# Design review: a minibinder for a Pseudomonas quorum-sensing-regulated virulence factor

The surface that the binder covers on this Pseudomonas quorum-sensing-regulated virulence factor is built mainly from helices and strands, and mixes aliphatic and aromatic side chains with polar and charged ones. The 67-residue minibinder meets it mostly through its second helix. All structures here are predictions, and the binding outcomes are computed from them rather than measured.

Target sequence: MLRTIIPTVALLLAMPLGAQAASLADFNLNKSLQATAEASNVGTPRAINNDLLDKGFVVEGTVLINNLEASPNMAAQLRSSPELAVPQLGRSVCGSPNFRKLMARGATMRFNILEYGTNKPVLTQDIRAENCQQRKG

Starting binder: SEIIEELKRKIEEAKRELRRLTKAVKEARDEVLYLFAYGFKIRVLKKMLRRERRRRRGGGGGEEEEA

The two are predicted to dock like this:
């Protein structure tokens, strides 16, 4: 099959090129997330209210990223009160059976909020299955 | 009636599962974002109310709790 004879190249061939067990489950999850994002992005961008715009999903590995834009007013409030924003986002996500199911499969839910018009970062938050266990207490 | 028929069946099962996941994710996203937007707004307003009550009492007395 492969010709691995040359002594000078042996070091380069020692690099792991095989199938990583980053796992078949992660590969299947990634493909599911990609298809889901593509289909569920129909109709985005879409306003949630006057202050928050849903720009849909992007997938990176097993991370499902919801890109959002906040009005200048909401952006200021998010920047000044992350101690209110972060727990509220966690409660909303952990209260979703469907997102919990994705997280149980190993997905990370990432919310990436930029300021509308400027693209300046406002808040990025990752939520995983373990983040939901303590909130039920 | 062979391997091909089994693969066709597995493909159909996967397609159904994908459609179910897609619908669930759309509904969950709407629900989460709605709850986040308005839940955060409520908490910010409550924080502002507590701060305003503290300011008014700072000139005349102690703090009243509303929560």
């Amino acid at each position: 099959m492969l010709r691995t004879i040359i002594p000078t190249v042996a070091l380069l061939l020692a690099m792991p090129l095989g199938a990583q067990a980053a796992s078949l489950a992660d590969f299947n999850l990634n493909k599911s997330l990609q298809a889901t994002a593509e289909a569920s992005n129909v109709g985005t961008p879409r306003a949630i209210n006057n202050d928050l715009l849903d720009k849909g999903f992007v997938v990176e590995g097993t991370v499902l990223i919801n890109n959002l834009e906040a009005s200048p007013n909401m952006a200021a409030q998010l920047r000044s009160s992350p101690e209110l924003a972060v727990p509220q986002l966690g409660r909303s996500v952990c209260g979703s059976p469907n997102f919990r199911k994705l997280m149980a499969r190993g997905a990370t839910m990432r919310f990436n909020i930029l300021e509308y018009g400027t693209n300046k970062p406002v808040l990025t938050q990752d939520i995983r299955a373990e983040n939901c266990q303590q909130r039920k207490g | 009636s062979e391997i091909i028929e089994e693969l066709k069946r597995k493909i159909e099962e996967a397609k159904r599962e994908l459609r179910r996941l897609t619908k669930a994710v759309k509904e969950a996203r709407d629900e989460v974002l709605y709850l986040f937007a308005y839940g955060f707004k409520i908490r910010v307003l409550k924080k502002m109310l507590r701060r305003e009550r503290r300011r008014r009492r700072g000139g005349g007395g102690g703090e009243e709790e509303e929560a």

Each round mutates the reference, meaning the best design so far, and is compared with it.

## Round 1: L18R/L21Q/V32F

Predicted affinity after L18R/L21Q/V32F stands below that of the reference, so the mutations are dropped. In the binder's first helix, position 18 has no lasting target contact either way, and Q21 gives up a faint touch on target T36. In the second helix, F32 keeps valine's contacts with target S92, V93, F99 and F111 and adds F57, while binder L33 loses target F111. The larger ring may crowd its neighbours, though its effect is not isolated.

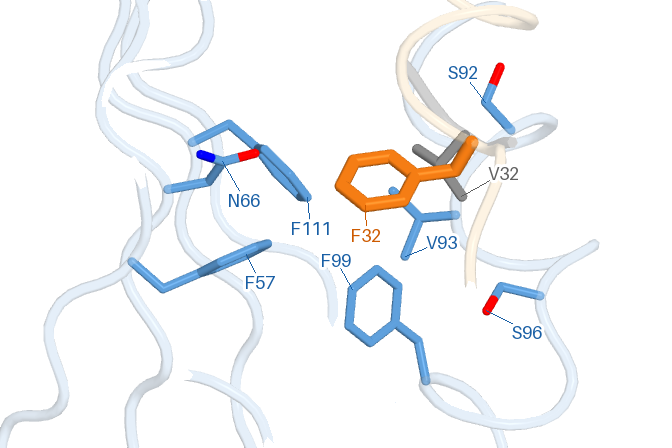
V32F, with the old side chain in gray, the new one in orange, and target residues including F57, F99 and F111 in blue. Dashes in these pictures mark polar contacts in a single prediction; some don't hold up in repeat predictions, and the text doesn't count them.

## Round 2: A28V/L33Y/F36Y

Applied to the reference, A28V/L33Y/F36Y strongly disfavors binding in the model and is discarded. In the reference's second helix, A28 rests on target N98, L33 on target I48, D54, L68 and F111, and F36 among target M74, A85, Q88, L89 and I113. The mutant cannot be placed reliably, so its contacts are unknown. Tyrosine hydroxyls may be costly to bury in these largely nonpolar sites.

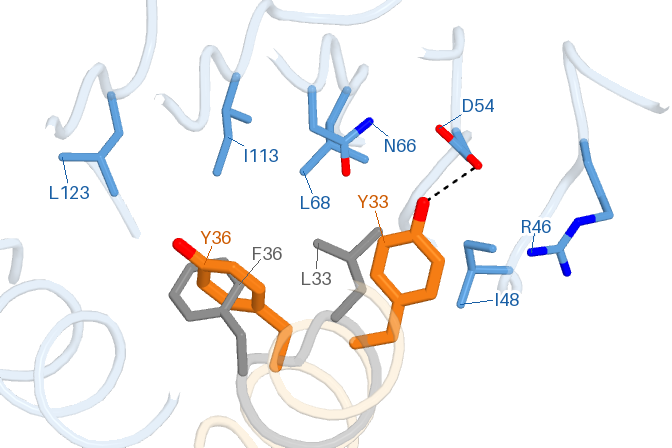
F36Y and L33Y, shown with target residues including I48, D54, L68 and I113.

## Round 3: K26L

What K26L produces is essentially unaltered predicted binding, and the reference keeps K26. This position lies in the loop between the binder's helices, where lysine and leucine both lean on target S40. The positive charge appears to contribute little here.

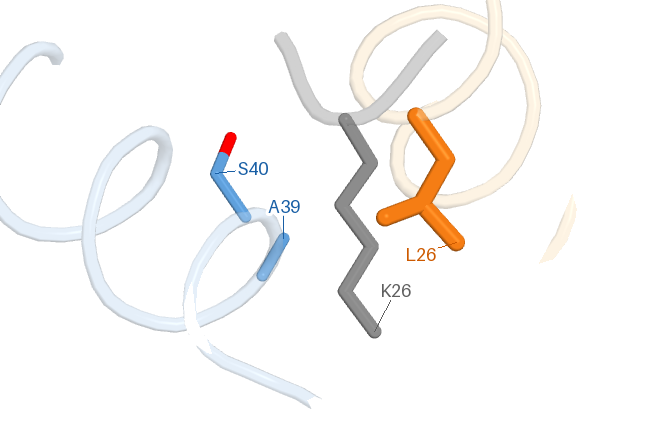
K26L beside target A39 and S40.

## Round 4: L33A/Y34R/R43P

The computed binding outlook for L33A/Y34R/R43P is strongly negative, and the reference stands. Beforehand, binder L33 covers the strand surface around target I48 and L68, binder Y34 grazes target I48, and binder R43 hydrogen-bonds to target Q88. No dependable complex emerges afterwards. Alanine removes nonpolar bulk and proline tends to break a helix, so either could contribute, as could the new charge at 34.

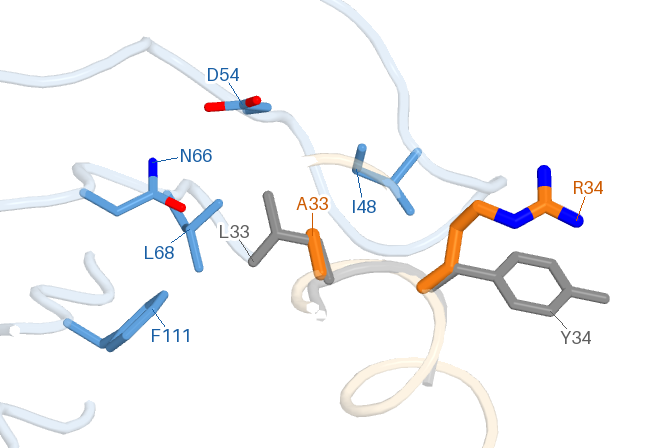
L33A and Y34R, with target I48, D54, N66, L68 and F111.

## Round 5: R29E/A37K/K47M

Given R29E/A37K/K47M, the binder is expected to bind far worse, so the set is not kept. In the reference, binder R29 and K47 form salt bridges with target D54 and E83 respectively, and binder A37 sits just within reach of target I48, N49 and L52. The mutant's placement is uncertain. Plausibly, glutamate repels target D54, methionine forfeits the pairing with target E83, and lysine is too large for position 37.

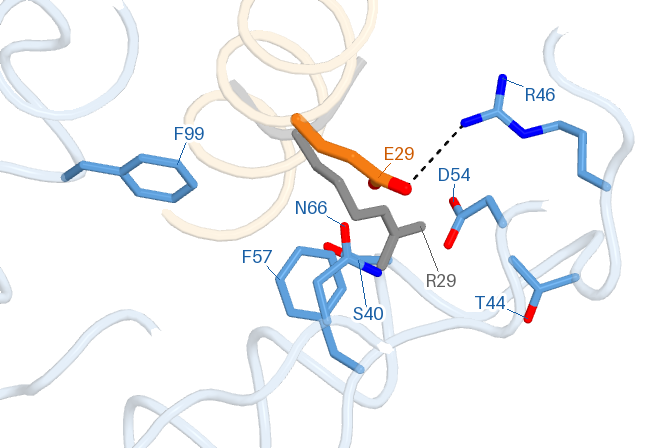
R29E, with target residues including S40, R46, D54 and F57.

## Round 6: A28W

The predicted effect of A28W on binding is favorable, and this design becomes the reference. Near the start of the binder's second helix, alanine reaches only target N98, whereas tryptophan also lies against target F99. The gain comes despite lost packing elsewhere, including binder V25 on target T36 and binder V32 on target F111. This single mutation earns the credit, probably because the broad indole covers aromatic surface that a methyl group cannot reach.

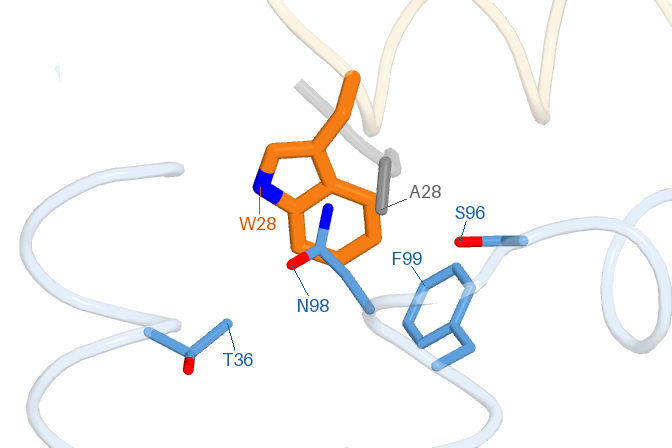
A28W, with target T36, S96, N98 and F99.

## Round 7: L35N

Modelled affinity after L35N falls below that of the reference, which retains leucine. This second-helix position keeps its backbone hydrogen bond to target Q88, and asparagine adds hydrogen bonds to target Q88 and S92. The added contacts do not explain the loss. Asparagine's weaker helix preference, or the cost of stripping water from its amide, may outweigh them.

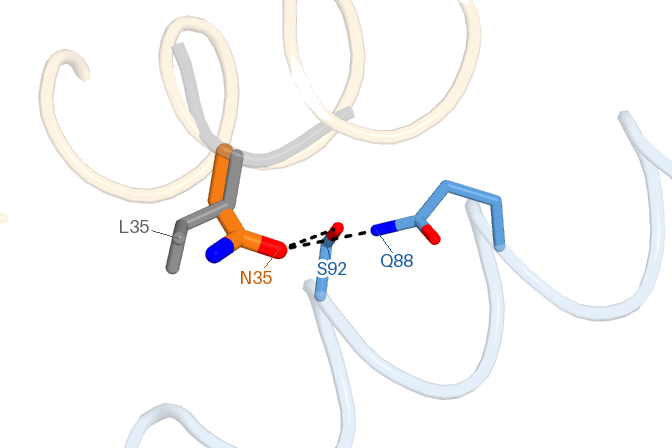
L35N beside target Q88 and S92.

## Round 8: L33N/F36L/V44Y

Introduced into the reference, L33N/F36L/V44Y is predicted to disfavor binding heavily and is set aside. Binder N33 keeps target I48 and hydrogen-bonds to target N66, but loses leucine's packing on target D54 and L68. Where binder F36 touches target L52, M74, Q88, L89 and I113, leucine retains only L52. Binder Y44 extends from target Q77 to S81 and L84, and the whole binder shifts. Thinner nonpolar packing at 33 and 36 is a likely cause.

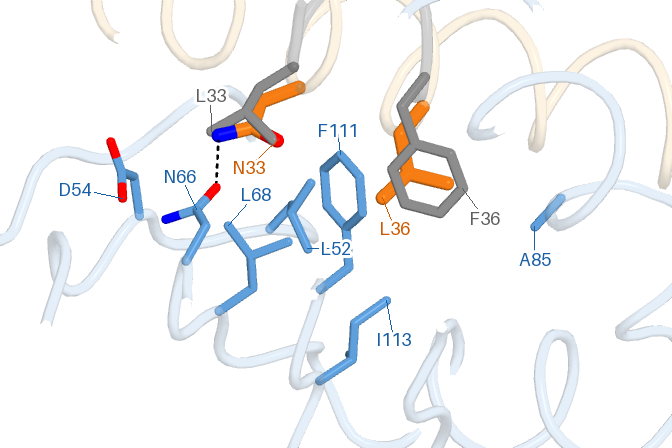
F36L and L33N, with target residues including L52, N66, L68 and I113.

## Round 9: Y34F/G39R/F40Y

Y34F/G39R/F40Y produces much weaker predicted binding, leaving the reference unchanged. Before mutation, binder Y34 rests on target I48, binder G39 skims target Q88, and binder F40 nestles among target Q77, L78, L84 and A85. The model finds no trustworthy arrangement for the mutant. Arginine at 39 may lack room, or the helical site around position 40 may not accommodate a hydroxyl.

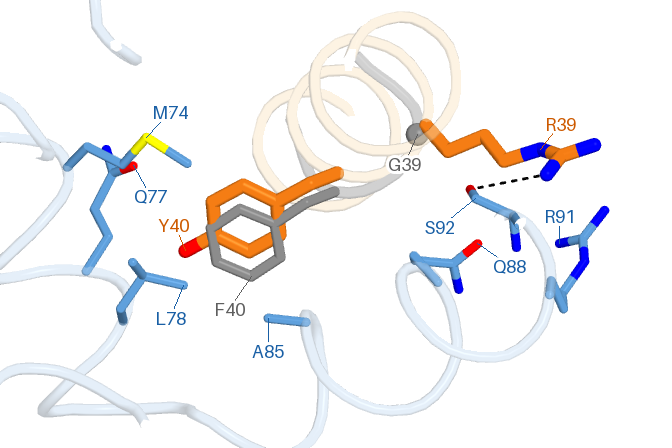
F40Y and G39R, with target residues including Q77, L78, Q88 and R91.

## Round 10: D30V/F36L/Y38L

For D30V/F36L/Y38L, the modelled binding outlook is sharply negative, and none is carried forward. Binder V30 still touches target R46 but cannot form aspartate's salt bridge. Binder L36 keeps only target L89 and loses the backbone hydrogen bond to target S92, while binder L38 hardly reaches target N49, on which tyrosine rested. These losses apparently outweigh any relief from removing a negative charge near target D54.

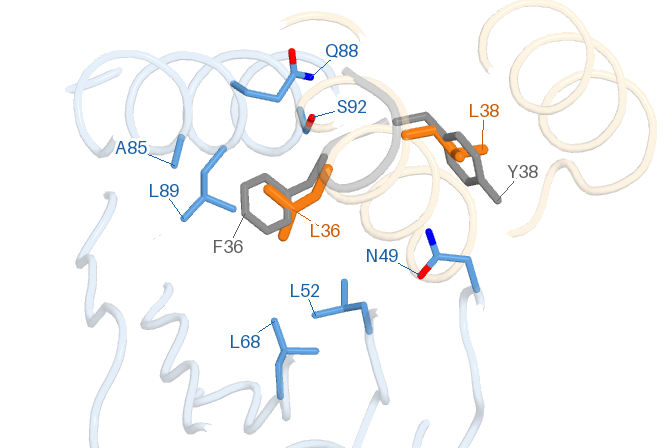
F36L and Y38L, with target residues including N49, L52, L89 and S92.

## Round 11: Y34Q/G39E/R43E

If the binder receives Y34Q/G39E/R43E, it is predicted to bind much worse, so the reference holds. The mutations replace binder Y34 against target I48, G39 beside target Q88, and R43, which hydrogen-bonds to that glutamine. Target R91 lies near binder R43, so a negative charge might seem attractive, yet no reliable binding mode results. Acidic groups may suit this partly nonpolar area poorly, though the lost ring at 34 could also matter.

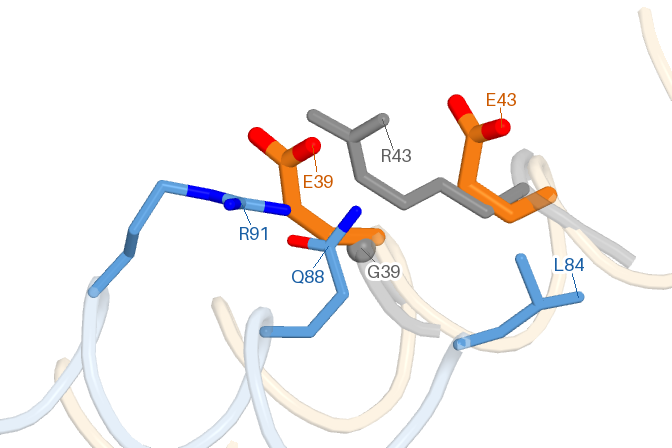
R43E and G39E, with target L84, Q88 and R91.

## Round 12: R29F/F36L/G39S

The computed effect of R29F/F36L/G39S on binding is highly unfavorable, and the set is dropped. In the reference, binder R29 hydrogen-bonds to the backbone of target S40, binder F36 fills the site around target M74 and L89, and binder G39 lies close to target Q88. The mutant's position is too uncertain to assign contacts. Losing the ring at 36 is again a suspect, but the accompanying mutations prevent a firm attribution.

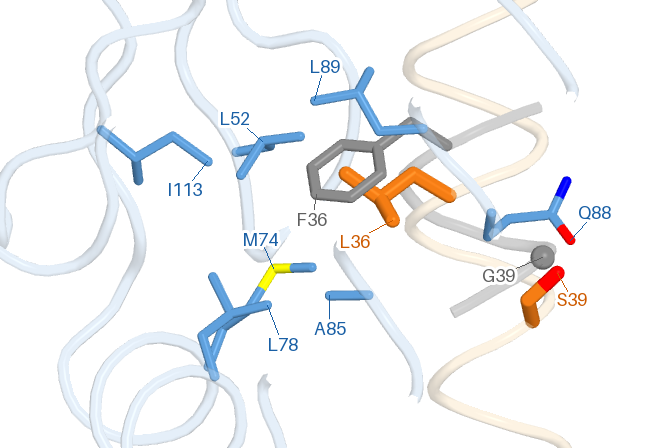
F36L and G39S, with target residues including M74, Q88, L89 and I113.

## Round 13: F36L/F40E/R43E

Expected affinity after F36L/F40E/R43E stands far below that of the reference, which is retained. Binder F36 and F40 cover a nonpolar stretch including target M74, L78, L84 and L89, with binder R43 bonded to target Q88 alongside. The mutant has no credible docked structure. Removing both rings while bringing charge to that stretch probably undermines the core of the interface.

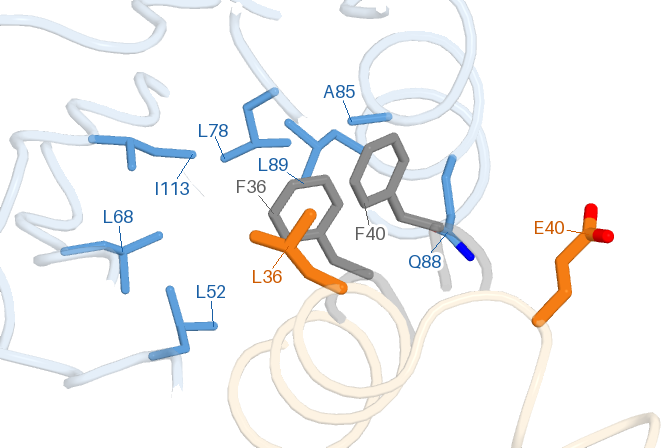
F36L and F40E, with target residues including L52, L78, A85 and L89.

## Round 14: R29K/V32A/R43L

Applied to the reference, R29K/V32A/R43L favors predicted binding, and all three mutations are carried forward. Binder K29 trades arginine's contacts with target S40 for packing on target D54 and F57 and a salt bridge to D54, and no longer sits close to the positive target R46. Binder A32 keeps target F99 but releases S92 and V93, while binder W28 gains target F57.

Binder L43 exchanges the hydrogen bond to target Q88 for packing against target L84 and Q88, and removes a positive charge near target R91. Less charge repulsion and a better nonpolar fit may explain the gain, but no one mutation can be credited.

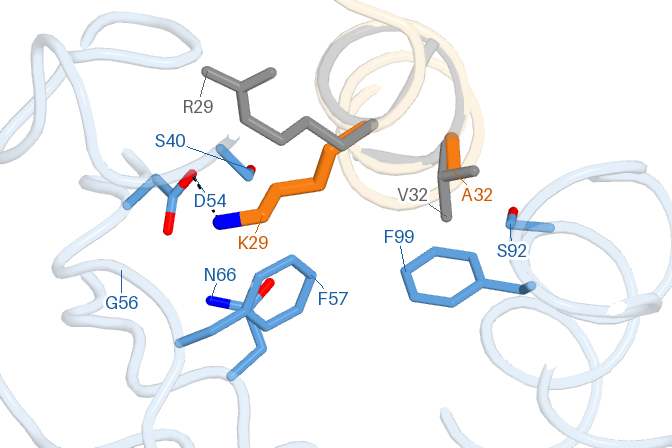
R29K and V32A, with target residues including S40, D54, F57 and F99.

## Round 15: T22L/K23A/G61P

What T22L/K23A/G61P produces is tighter predicted binding, making this design the reference. Binder positions 22 and 23 lie in the first helix and 61 in a loop, and none holds a persistent target contact before or after. The contacts therefore do not explain the result. Leucine and alanine favor helices and proline restricts a backbone, so an effect on the binder's own fold is possible.

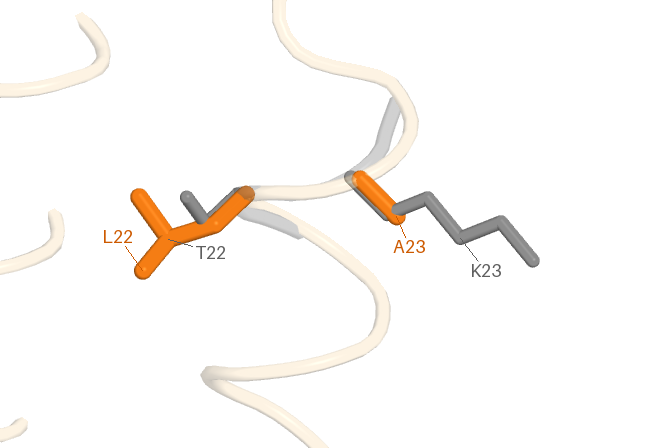
T22L and K23A, with no target residue near enough to be drawn.

## Round 16: Y38S/F40E/L43S

The predicted binding outlook for Y38S/F40E/L43S is strongly negative, and the reference stays. Binder S38 loses tyrosine's contact with target N49, and binder S43 only brushes target L84 and Q88. Binder E40 keeps target L78 and A85 and hydrogen-bonds to the latter's backbone, but loses target Q77 and L84. The new bond probably cannot repay the lost packing and the placement of a charge among nonpolar groups.

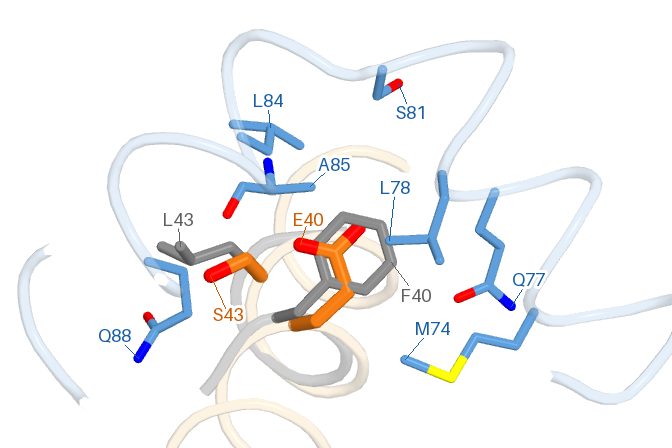
F40E and L43S, with target residues including Q77, L78, L84, A85 and Q88.

## The resulting design

The best design carries T22L/K23A/A28W/R29K/V32A/R43L/G61P. It is predicted to bind far better than the start, and its interface is modelled with confidence.

Final binder: SEIIEELKRKIEEAKRELRRLLAAVKEWKDEALYLFAYGFKILVLKKMLRRERRRRRGGGPGEEEEA

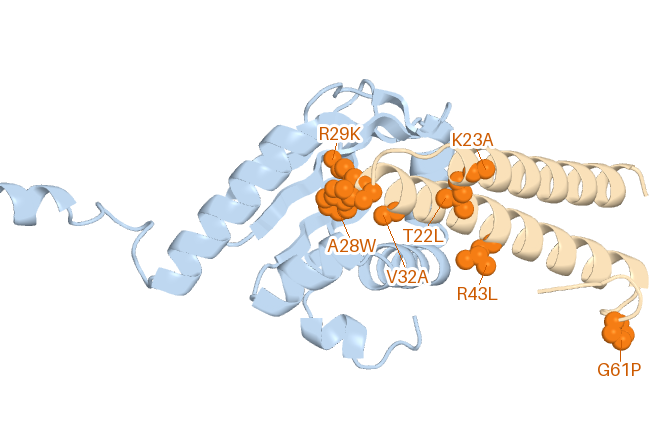
The whole final complex, with the target in pale blue, the binder in pale orange, and side chains that differ from the start as orange spheres.

## What this target wants from a binder

The predictions favor a helix with an aromatic, nonpolar face. Tryptophan at binder position 28, against target T36, F57, N98 and F99, is the one gain traced to a single mutation. Binder L33 covers target I48 and L68, F36 reaches target L52, M74, L89 and I113, and F40 meets target L78, L84 and A85. Every set that alters 33, 36 or 40 is predicted to bind far worse, even with tyrosine as the replacement, although none of these positions is tested alone.

Around this core, the favored binder has a small residue at 32, leucine at 43 against target L84, and tyrosines at 34 and 38 on target I48 and N49. Its K29, D30 and K47 pair with target D54, R46 and E83 respectively. Support for these choices also comes from combined mutations.

The predictions argue against shrinking the core side chains or making them polar, and against asparagine at binder position 35 despite its extra hydrogen bonds. More tentatively, they disfavor a large ring at 32, replacing glycine at 39, and glutamate, proline or serine at 43.